Antibody replacements against NAD(P)H-dependent oxidoreductase subunit E

Target, from Bacillota (possibly one domain of the subunit): MEIQVCIGSGCHLKGAHFVINRLKQLINEHGSEIQIRLKASFCQEHCTEGVVLRINGEIVRRVNMDNVDEVFLAAVRKR

Starting antibody Fv: VH: EVQLVQSGPELKKPGASVKVSCKASGYTFTDYDMNWVRQAPGQGLEWMGWIDTKTGEATYADDFKGRFVFSLDTSVSTAYLQISSLKAEDTAVYYCEREGSSNNWGQGTLVTVSS VL: DIQVTQSPSSLSASVGDRVTITCITSTDVSFVLNWYQQKPGKVPKLLISGADELAPGVPSRFSGSGSGTDFTLTISSLQPEDVATYYCLQGWYGPLTFGQGTKVEIK

In silico complex, binder last:
């Protein structure tokens, strides 16, 4: 499973580094269940839609510290 | 095809103002932030800041707070850089750059400030 | 501000040589570092995103590695068309910062 994080020029205003750090924690907590690769790219679509993830090719918009856990767990369950 | 087409070169005197345009095509303008990057002659790249194309909110690097203003006209998919009270050290190429997978830079706009 | 230091500032190498350029950041930027190429008289172009992912259309002789504070761009076999200045950019925390650039020339 691969998660790409959109890193736009406004990362600090949109909280991308907080989301990345939380995703690292979640990946570590679930590492015995599923192999997850976390990447960053400036090449993500919809960078004005808050923190944007690409999870196995699917775009997830408006990710923040309030919803990142739910987004992650939903992706793990869909595998 | 994504394109960023910038306005042509400018020759200005110290104290004048300049407005550089960056017209976008080939994508939904408000889906991507717009960055501005400066390159003085023979020098490296400097990130100036960006503008959120949905809200119009601009963020500037410290060296560019004050005389540098980013703006938009979303009806024509265009971003602007305005520089007031021009100084000789403002002589540079100014690039607009859209974030995203297509690695799109405008062609650059040379602004020359000389007496 | 996160400082980014590239080394070397310039280099001269022969066609076929392995070339290595490094960027060191003043603080941990995780994997959020890009590499750009600017050929003489041209606009910059993205080579590597997220430390190690080649942009579309970039030749496989280019590779990136590193995380945290130490990052490397490698050209496995230098070609004449690789004459350019190379820049890294940290995108972790604002303001975003470019390295000073590394000018690569052919002997």
């Amino acid at each position: 499973m691969e998660i790409q994080v959109c890193i736009g020029s406004g990362c600090h205003l949109k909280g991308a580094h907080f989301v990345i750090n939380r995703l690292k924690q979640l990946i570590n907590e679930h590492g015995s269940e599923i192999q997850i690769r976390l990447k960053a790219s400036f090449c993500q679509e919809h960078c004005t839609e808050g923190v944007v993830l690409r999870i196995n090719g699917e775009i997830v918009r408006r990710v923040n510290m309030d919803n990142v856990d739910e987004v992650f767990l939903a992706a793990v369950r869909k595998r | 095809e994504v394109q960023l087409v910038q306005s042509g070169p400018e020759l200005k005197k110290p104290g004048a103002s300049v407005k550089v345009s960056c017209k976008a095509s080939g994508y939904t303008f408000t889906d991507y932030d717009m960055n501005w990057v400066r390159q003085a002659p023979g020098q490296g790249l400097e990130w100036m800041g960006w503008i959120d194309t949905k809200t119009g909110e601009a963020t500037y690097a410290d060296d560019f707070k004050g005389r540098f203003v980013f703006s938009l006209d979303t009806s024509v998919s265009t971003a602007y850089l305005q520089i007031s009270s021009l100084k000789a050290e403002d002589t540079a190429v100014y690039y607009c750059e859209r974030e995203g997978s297509s690695n799109n830079w405008g062609q650059g706009t040379l602004v020359t400030v000389s007496s | 501000d996160i400082q980014v230091t590239q080394s070397p500032s310039s280099l001269s190498a022969s066609v076929g040589d392995r070339v290595t350029i490094t960027c060191i950041t003043s603080t941990d930027v995780s994997f959020v570092l890009n590499w750009y190429q600017q050929k003489p008289g041209k606009v910059p172009k993205l080579l590597i995103s997220g430390a190690d992912e080649l942009a579309p259309g970039v030749p496989s002789r280019f590779s990136g590695s590193g995380s945290g504070t130490d990052f490397t761009l490698t050209i496995s076999s230098l070609q004449p068309e690789d004459v350019a200045t190379y820049y890294c950019l940290q995108g972790w925390y604002g303001p975003l910062t470019f390295g000073q650039g590394t000018k690569v020339e052919i002997k």

The site spans the target's Ile7 to Lys24, largely helical, a strand from Arg37 to Ser41, and a loop carrying Phe42 and His46. Binder residues are marked VH or VL, unmarked residues belong to the target, and numbering runs sequentially along each chain.

All structures and binding effects here are inferred by computation, not measured. Each step modifies the incumbent, the best design so far, and only improvements are carried forward.

1. Problem: Is VL G94L+L96W tolerated without loss of predicted affinity? Solution: Yes, it is about unchanged. In CDR-L3, VL Leu94 meets His12, which glycine did not steadily reach. VL Trp96 covers Gly8, Ser9 and His12, where leucine only grazed Ser9. VH Asp31 stops packing on His46, but the contacts do not clearly explain the tie. The starting design remains the incumbent.

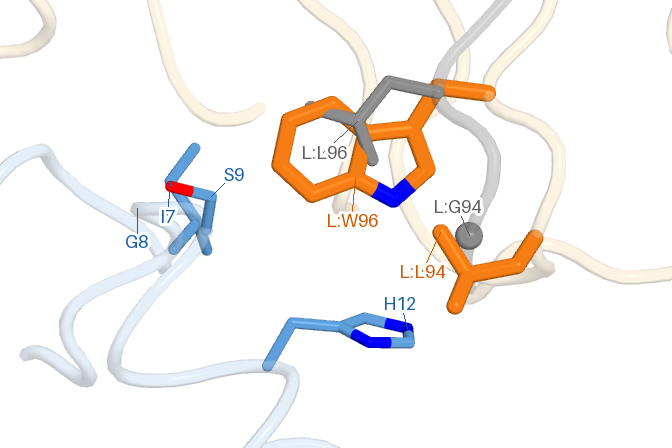
VL L96W and G94L beside Gly8, Ser9 and His12, with old side chains gray, new ones orange and target residues blue. Throughout, dashed lines are the polar contacts of just the one model drawn; the text goes by what most predictions agree on, which may be fewer bonds.

2. Problem: Could you tell me whether VH E99D + VL S30H loses or gains predicted affinity? Solution: It loses heavily, and no reliable pose emerges. In the incumbent, VH Glu99 of CDR-H3 hydrogen-bonds to Ser9, including its backbone, and VL Ser30 bonds to Lys24. Aspartate, one carbon shorter, may not reach Ser9, though neither replacement is tested alone.

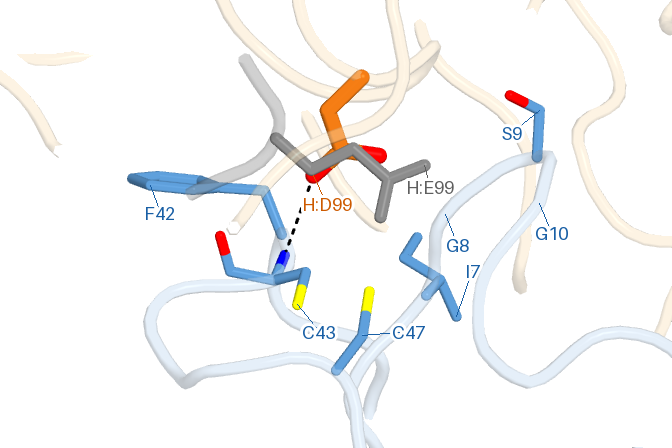
VH E99D near Gly8, Ser9 and Phe42.

3. Problem: Should I expect VL N34Y+G50L+E53Y to leave binding intact or change it? Solution: Expect a large change for the worse, with no dependable pose. VL Asn34 and VL Gly50 sat just within reach of Phe42 and Ala40, respectively, so bulkier residues may crowd them. Tyrosine also lacks the charge that paired VL Glu53 with Lys39.

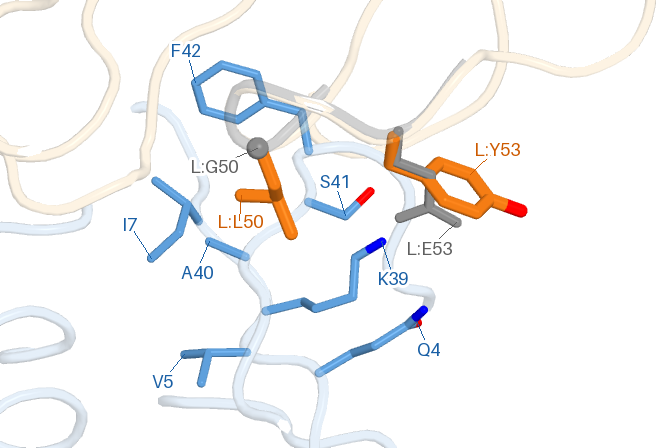
VL E53Y and G50L laid onto the earlier design's pose, beside Lys39, Ala40, Ser41 and Phe42.

4. Problem: Is VH Y32V + VL F31Q+Y93S tolerated in the prediction? Solution: Yes, with computed affinity about level, so the incumbent stays. VL Gln31 gives up phenylalanine's packing on Ile20 and Leu38 to Ala40, and VL Ser93 loses His17. VH Val32 keeps Glu45 and adds Cys47, while VH Glu99 gains Phe42. These gains may offset the lost aromatic contacts.

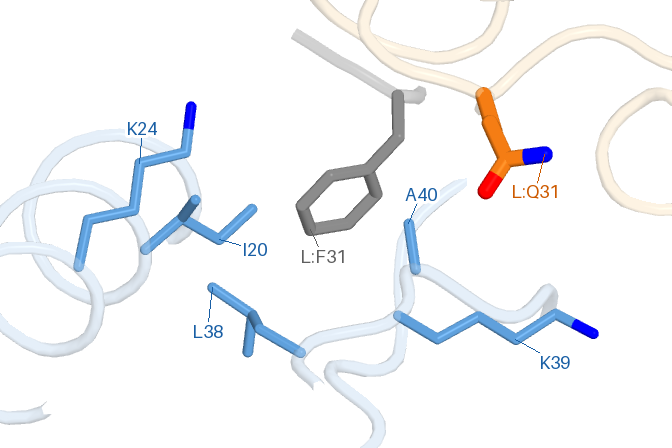
VL F31Q facing Ile20, Leu38, Lys39 and Ala40.

5. Problem: Would you tell me whether VL G91M+Y93L gains or loses predicted affinity? Solution: It gains, and becomes the incumbent. VL Gly91 had no steady contact, whereas VL Met91 brushes Ile7, Gly8, Ser9, His12 and Phe42. VL Leu93 packs on His17 as tyrosine did. Flexible methionine may fill spare room, but the credit belongs to the pair.

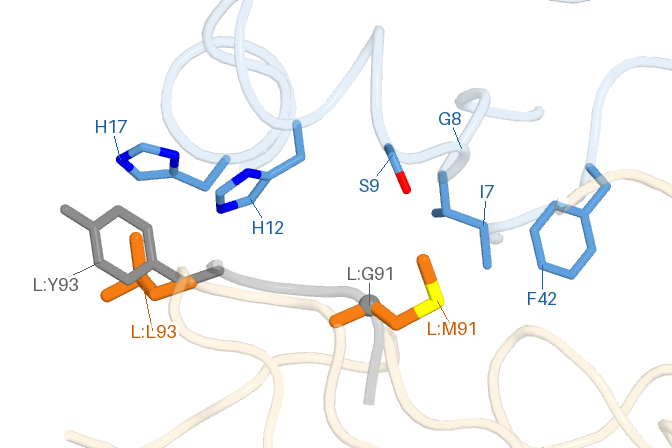
VL G91M and Y93L among Ile7, Gly8, Ser9, His12, His17 and Phe42.

6. Problem: Should I expect VH Y32D + VL G94L+L96W to alter binding? Solution: Yes, predicted binding improves, and this is the new incumbent. VL Leu94 trades glycine's backbone hydrogen bond to His12 for packing, and VL Trp96 covers Gly8, Ser9 and His12, where leucine had no steady contact. VH Asp32 drops tyrosine's faint contacts with Gln44 and Glu45, while its neighbours VH Asp31 and VH Asp33 gain bonds to His46 and Ser9. The VL pair was neutral in step 1, so the gain may depend on VH Y32D or on the step 5 replacements.

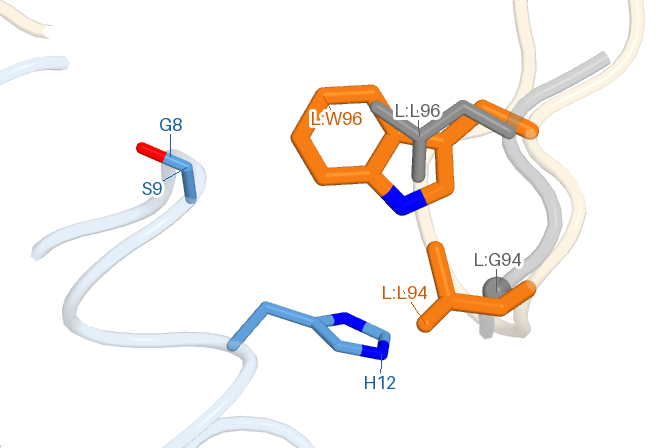
VL L96W and G94L against Gly8, Ser9 and His12.

7. Problem: Is VH D33H+E99L tolerated without loss of predicted affinity? Solution: No, it falls sharply. Both original carboxylates hydrogen-bond to Ser9. VH His33 instead packs on Ser9, Gly10 and Leu13, and VH Leu99 on Gly8 and Phe42. Packing appears to be a poor substitute for polar partners around this serine.

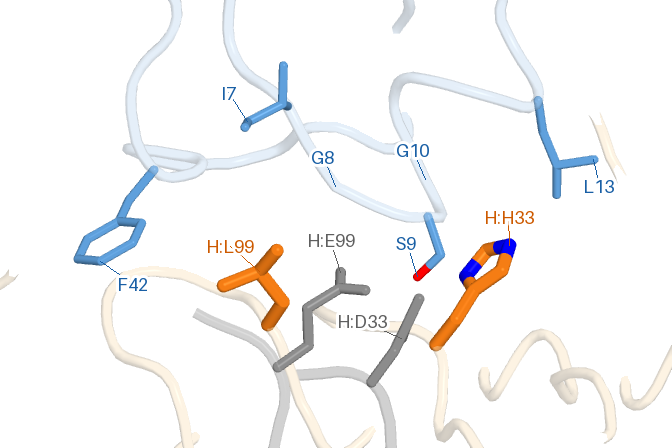
VH E99L and D33H around Gly8, Ser9, Gly10, Leu13 and Phe42.

8. Problem: Please tell me, does VH G100D+S101P + VL S30H+S49W lose or gain predicted affinity? Solution: It loses a great deal. VH Asp100 still only grazes Phe42, VH Pro101 now packs on it, and VL His30 adds a bond to Asn21. At framework position VL 49, serine touched Phe42, and tryptophan also reaches Ile7 and Ser41. However, the pose shifts and VL Asp52 loses its salt bridge to Arg37, suggesting that added bulk displaces the binder.

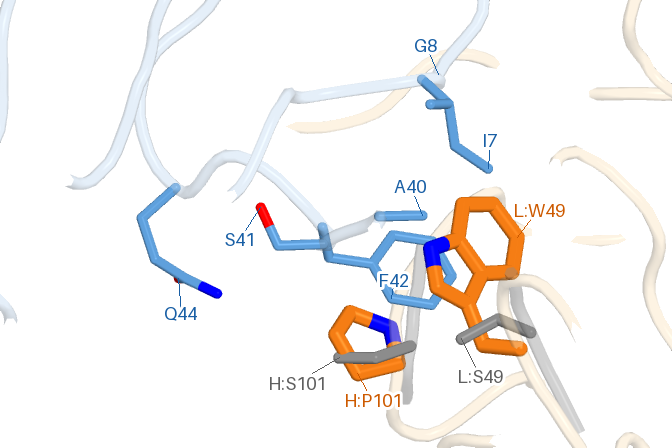
VL S49W and VH S101P near Ile7, Ser41, Phe42 and Gln44.

9. Problem: Should I expect VH D33N+E99G + VL E53D+L93D to leave binding intact? Solution: No, it is predicted to weaken. VH Asn33 and VH Gly99 merely skim Ser9, losing the hydrogen bonds there, and VL Asp93 loses leucine's slight contact with His17. VL Asp53 engages Lys39 and Ser41, which glutamate only brushed, but this apparently cannot make up the loss.

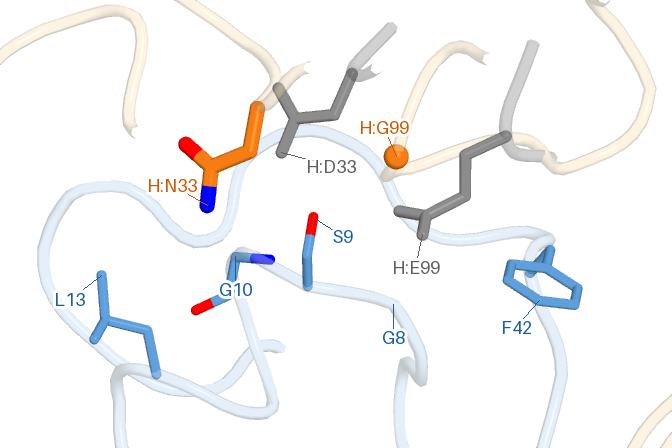
VH E99G and D33N beside Gly8, Ser9, Gly10 and Phe42.

10. Problem: Is VH W50L + VL V32F+S49W+D52Q tolerated in the prediction? Solution: No, computed affinity drops steeply. VH Leu50 loses tryptophan's packing on Ser9 and Leu13, and neutral VL Gln52 loses the Arg37 salt bridge. VL Phe32 extends from Ile7 to Ile20, and VL Trp49 again adds Ile7 and Ser41. The pose shifts, as in step 8, making VL Trp49 a suspect, though an unproven one.

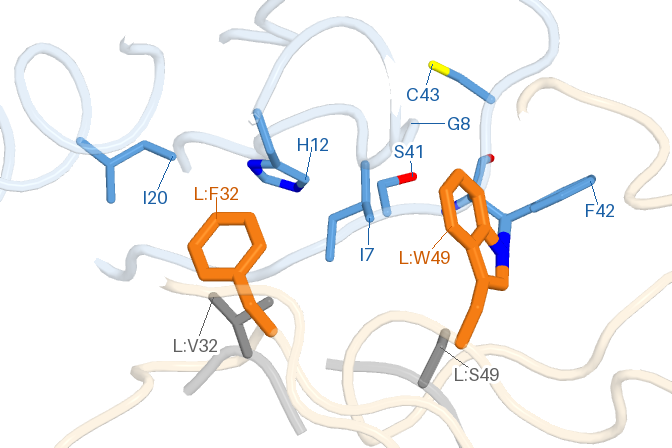
VL S49W and V32F near Ile7, Ile20, Ser41 and Phe42.

11. Problem: Could you say whether VL S30Q+N34Y gains or loses predicted affinity? Solution: It loses substantially. VL Gln30 keeps the Lys24 bond, and VL Tyr34 packs on Phe42, which asparagine only grazed. Meanwhile VH Glu99 loses a bond to Ser9, VL Ser49 loses Phe42, and VL Asp52 loses Arg37. The tyrosine, also present in step 3, may disturb its surroundings.

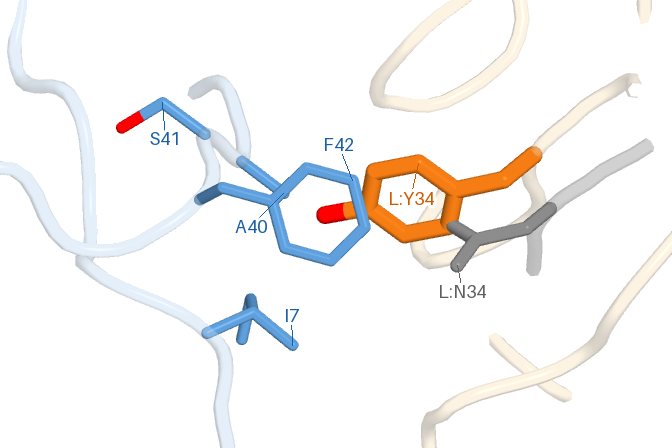
VL N34Y beside Ile7, Ser41 and Phe42.

12. Problem: Should I expect VL S30T+G50S+D52E to preserve binding or change it? Solution: Expect a change for the worse. VL Ser50 bonds to the backbone of Ala40, which glycine only skimmed. However, VL Thr30 loses the Lys24 bond, VL Glu52 misses Arg37, and VL Trp96 slips off His12. One new bond seems not to repay these losses.

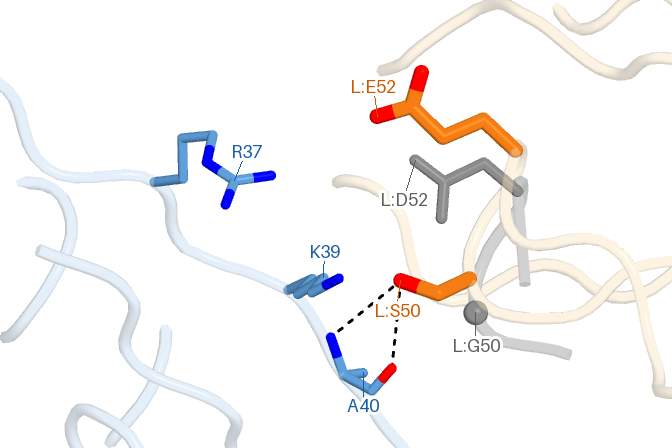
VL G50S and D52E along Arg37, Lys39 and Ala40.

13. Problem: Is VH D33N + VL D52E tolerated without loss of predicted affinity? Solution: Yes, it is essentially unchanged, and the incumbent stays. VH Asn33 still bonds to Ser9, so a charge seems unnecessary there. VL Glu52 keeps the Arg37 salt bridge. The losses in steps 9 and 12 therefore probably involve the accompanying replacements.

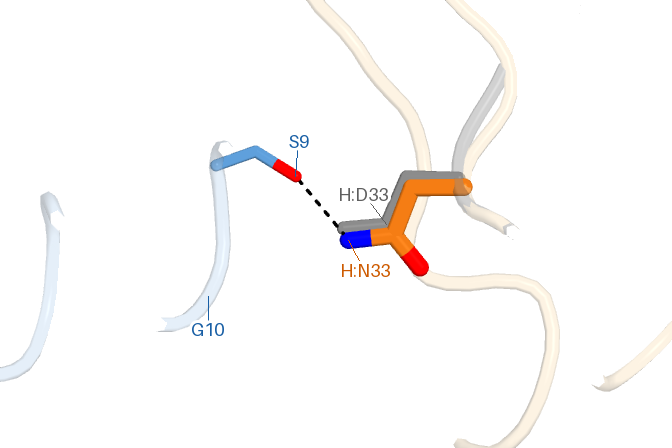
VH D33N next to Ser9 and Gly10.

14. Problem: Would you tell me whether VL F31L+G50V+D52E+W96T loses or gains predicted affinity? Solution: It loses severely, leaving no credible pose. The replacements remove the VL Phe31 ring from Ile20 and the strand, and the VL Trp96 ring from Gly8, Ser9 and His12. Branched VL Val50 may also crowd Ala40. VL D52E, tolerated in step 13, is the least likely cause.

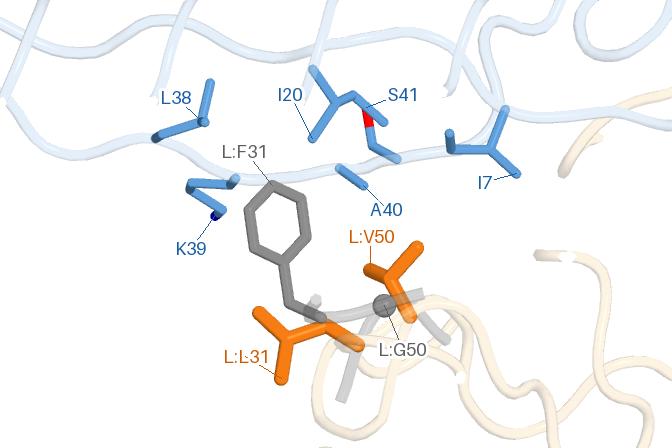
VL F31L and G50V near Ile7, Ile20, Leu38, Lys39 and Ala40.

15. Problem: Should I expect VH S101K + VL V29I+S49A+E53D to change binding? Solution: Yes, for the better in the prediction, and it becomes the incumbent. VL Asp53 forms a salt bridge with Lys39 and a hydrogen bond with Ser41, so the shorter acid seems better placed than glutamate here. VH Lys101 packs on Phe42, which serine only brushed, and VL Ala49 keeps its hold on that ring. VL Ile29, like valine, makes no steady contact. No single replacement can claim the gain.

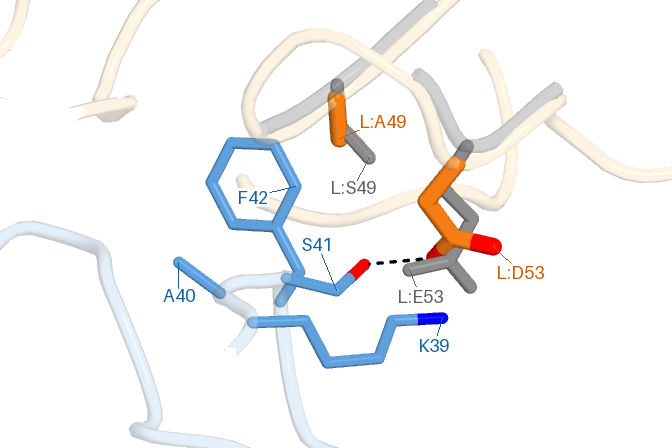
VL E53D and S49A beside Lys39, Ser41 and Phe42.

16. Problem: Is VL F31Y+A49D+D53N tolerated in the prediction? Solution: Yes, computed affinity is about the same, so the incumbent stands. VL Tyr31 retains only Leu38 among phenylalanine's contacts, and VL Asn53 exchanges its salt bridge and Ser41 contact for hydrogen bonds to Lys39 and the Ala40 backbone. VL Asp49 now bonds to Ser41 and the Phe42 backbone, and VL Asp52 pairs with Lys39, which may compensate.

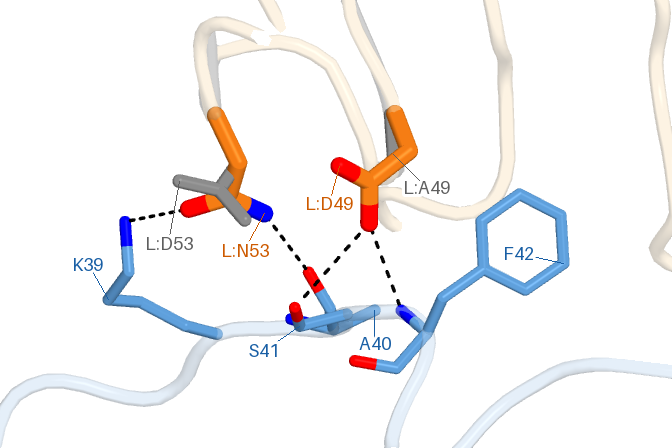
VL D53N and A49D along Lys39, Ala40, Ser41 and Phe42.

17. Problem: Please tell me, does VL F31W+D52N+D53R gain or lose predicted affinity? Solution: It loses greatly, with no trustworthy pose. The acids that paired with Arg37 and Lys39 are both gone, and VL Arg53 brings a positive charge toward that basic strand. Repulsion is plausible, as is crowding by VL Trp31 near Ile20.

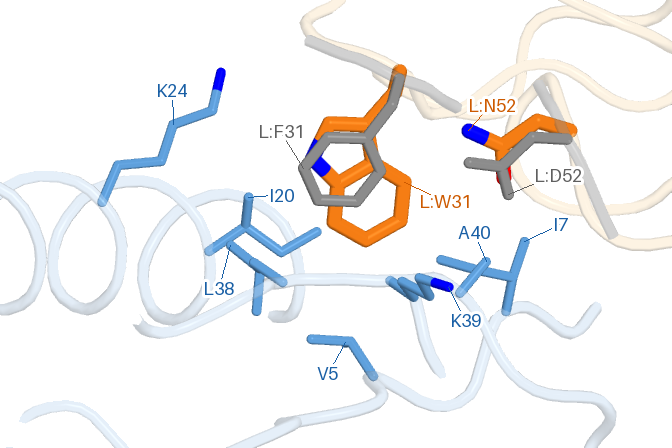
VL F31W and D52N near Ile20, Leu38, Lys39 and Ala40.

The best design is that of step 15, which carries VH Y32D+S101K + VL V29I+S49A+E53D+G91M+Y93L+G94L+L96W. It has a confidently modelled interface and is predicted to bind far better than the start.

Final sequence: VH: EVQLVQSGPELKKPGASVKVSCKASGYTFTDDDMNWVRQAPGQGLEWMGWIDTKTGEATYADDFKGRFVFSLDTSVSTAYLQISSLKAEDTAVYYCEREGKSNNWGQGTLVTVSS VL: DIQVTQSPSSLSASVGDRVTITCITSTDISFVLNWYQQKPGKVPKLLIAGADDLAPGVPSRFSGSGSGTDFTLTISSLQPEDVATYYCLQMWLLPWTFGQGTKVEIK

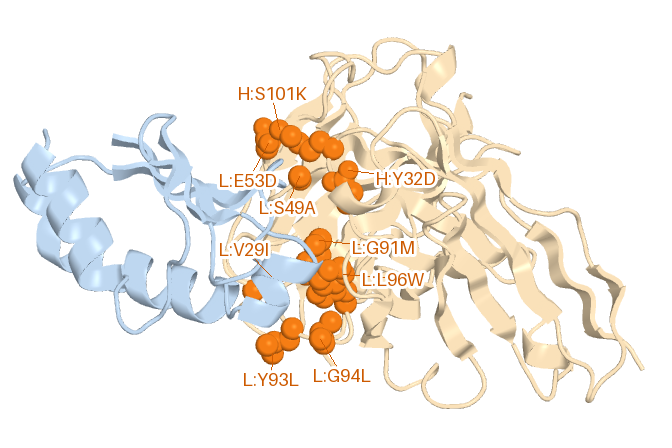
The whole final complex, target pale blue and binder pale orange, with side chains that differ from the start as orange spheres.

For this target, the predictions favor hydrogen-bonding partners around Ser9: glutamate at VH 99 and aspartate or asparagine at VH 33, with VH Trp50 packing alongside. They favor hydrophobic CDR-L3 side chains, with VL Met91, VL Leu94 and VL Trp96 covering Gly8, His12 and Phe42 between them, and VL Trp92 and VL Leu93 on His17. The basic strand suits acids at VL 52 and 53, although asparagine at VL 53 is tolerated in a variant with aspartate at VL 49. Phe42 suits a small residue at VL 49 and packing from VH Lys101. VL Phe31 covers Ile20 and the strand, but seems replaceable in some combinations.

The predictions disfavor variants that replace VH Glu99 or VL Ser30, put large rings at VL 34 or 49, enlarge VL Gly50, or face the basic strand with arginine. These replacements all come in combinations, so each warning is an inference. Extra contacts repeatedly fail to help when the bonds to Ser9 or Arg37 are lost.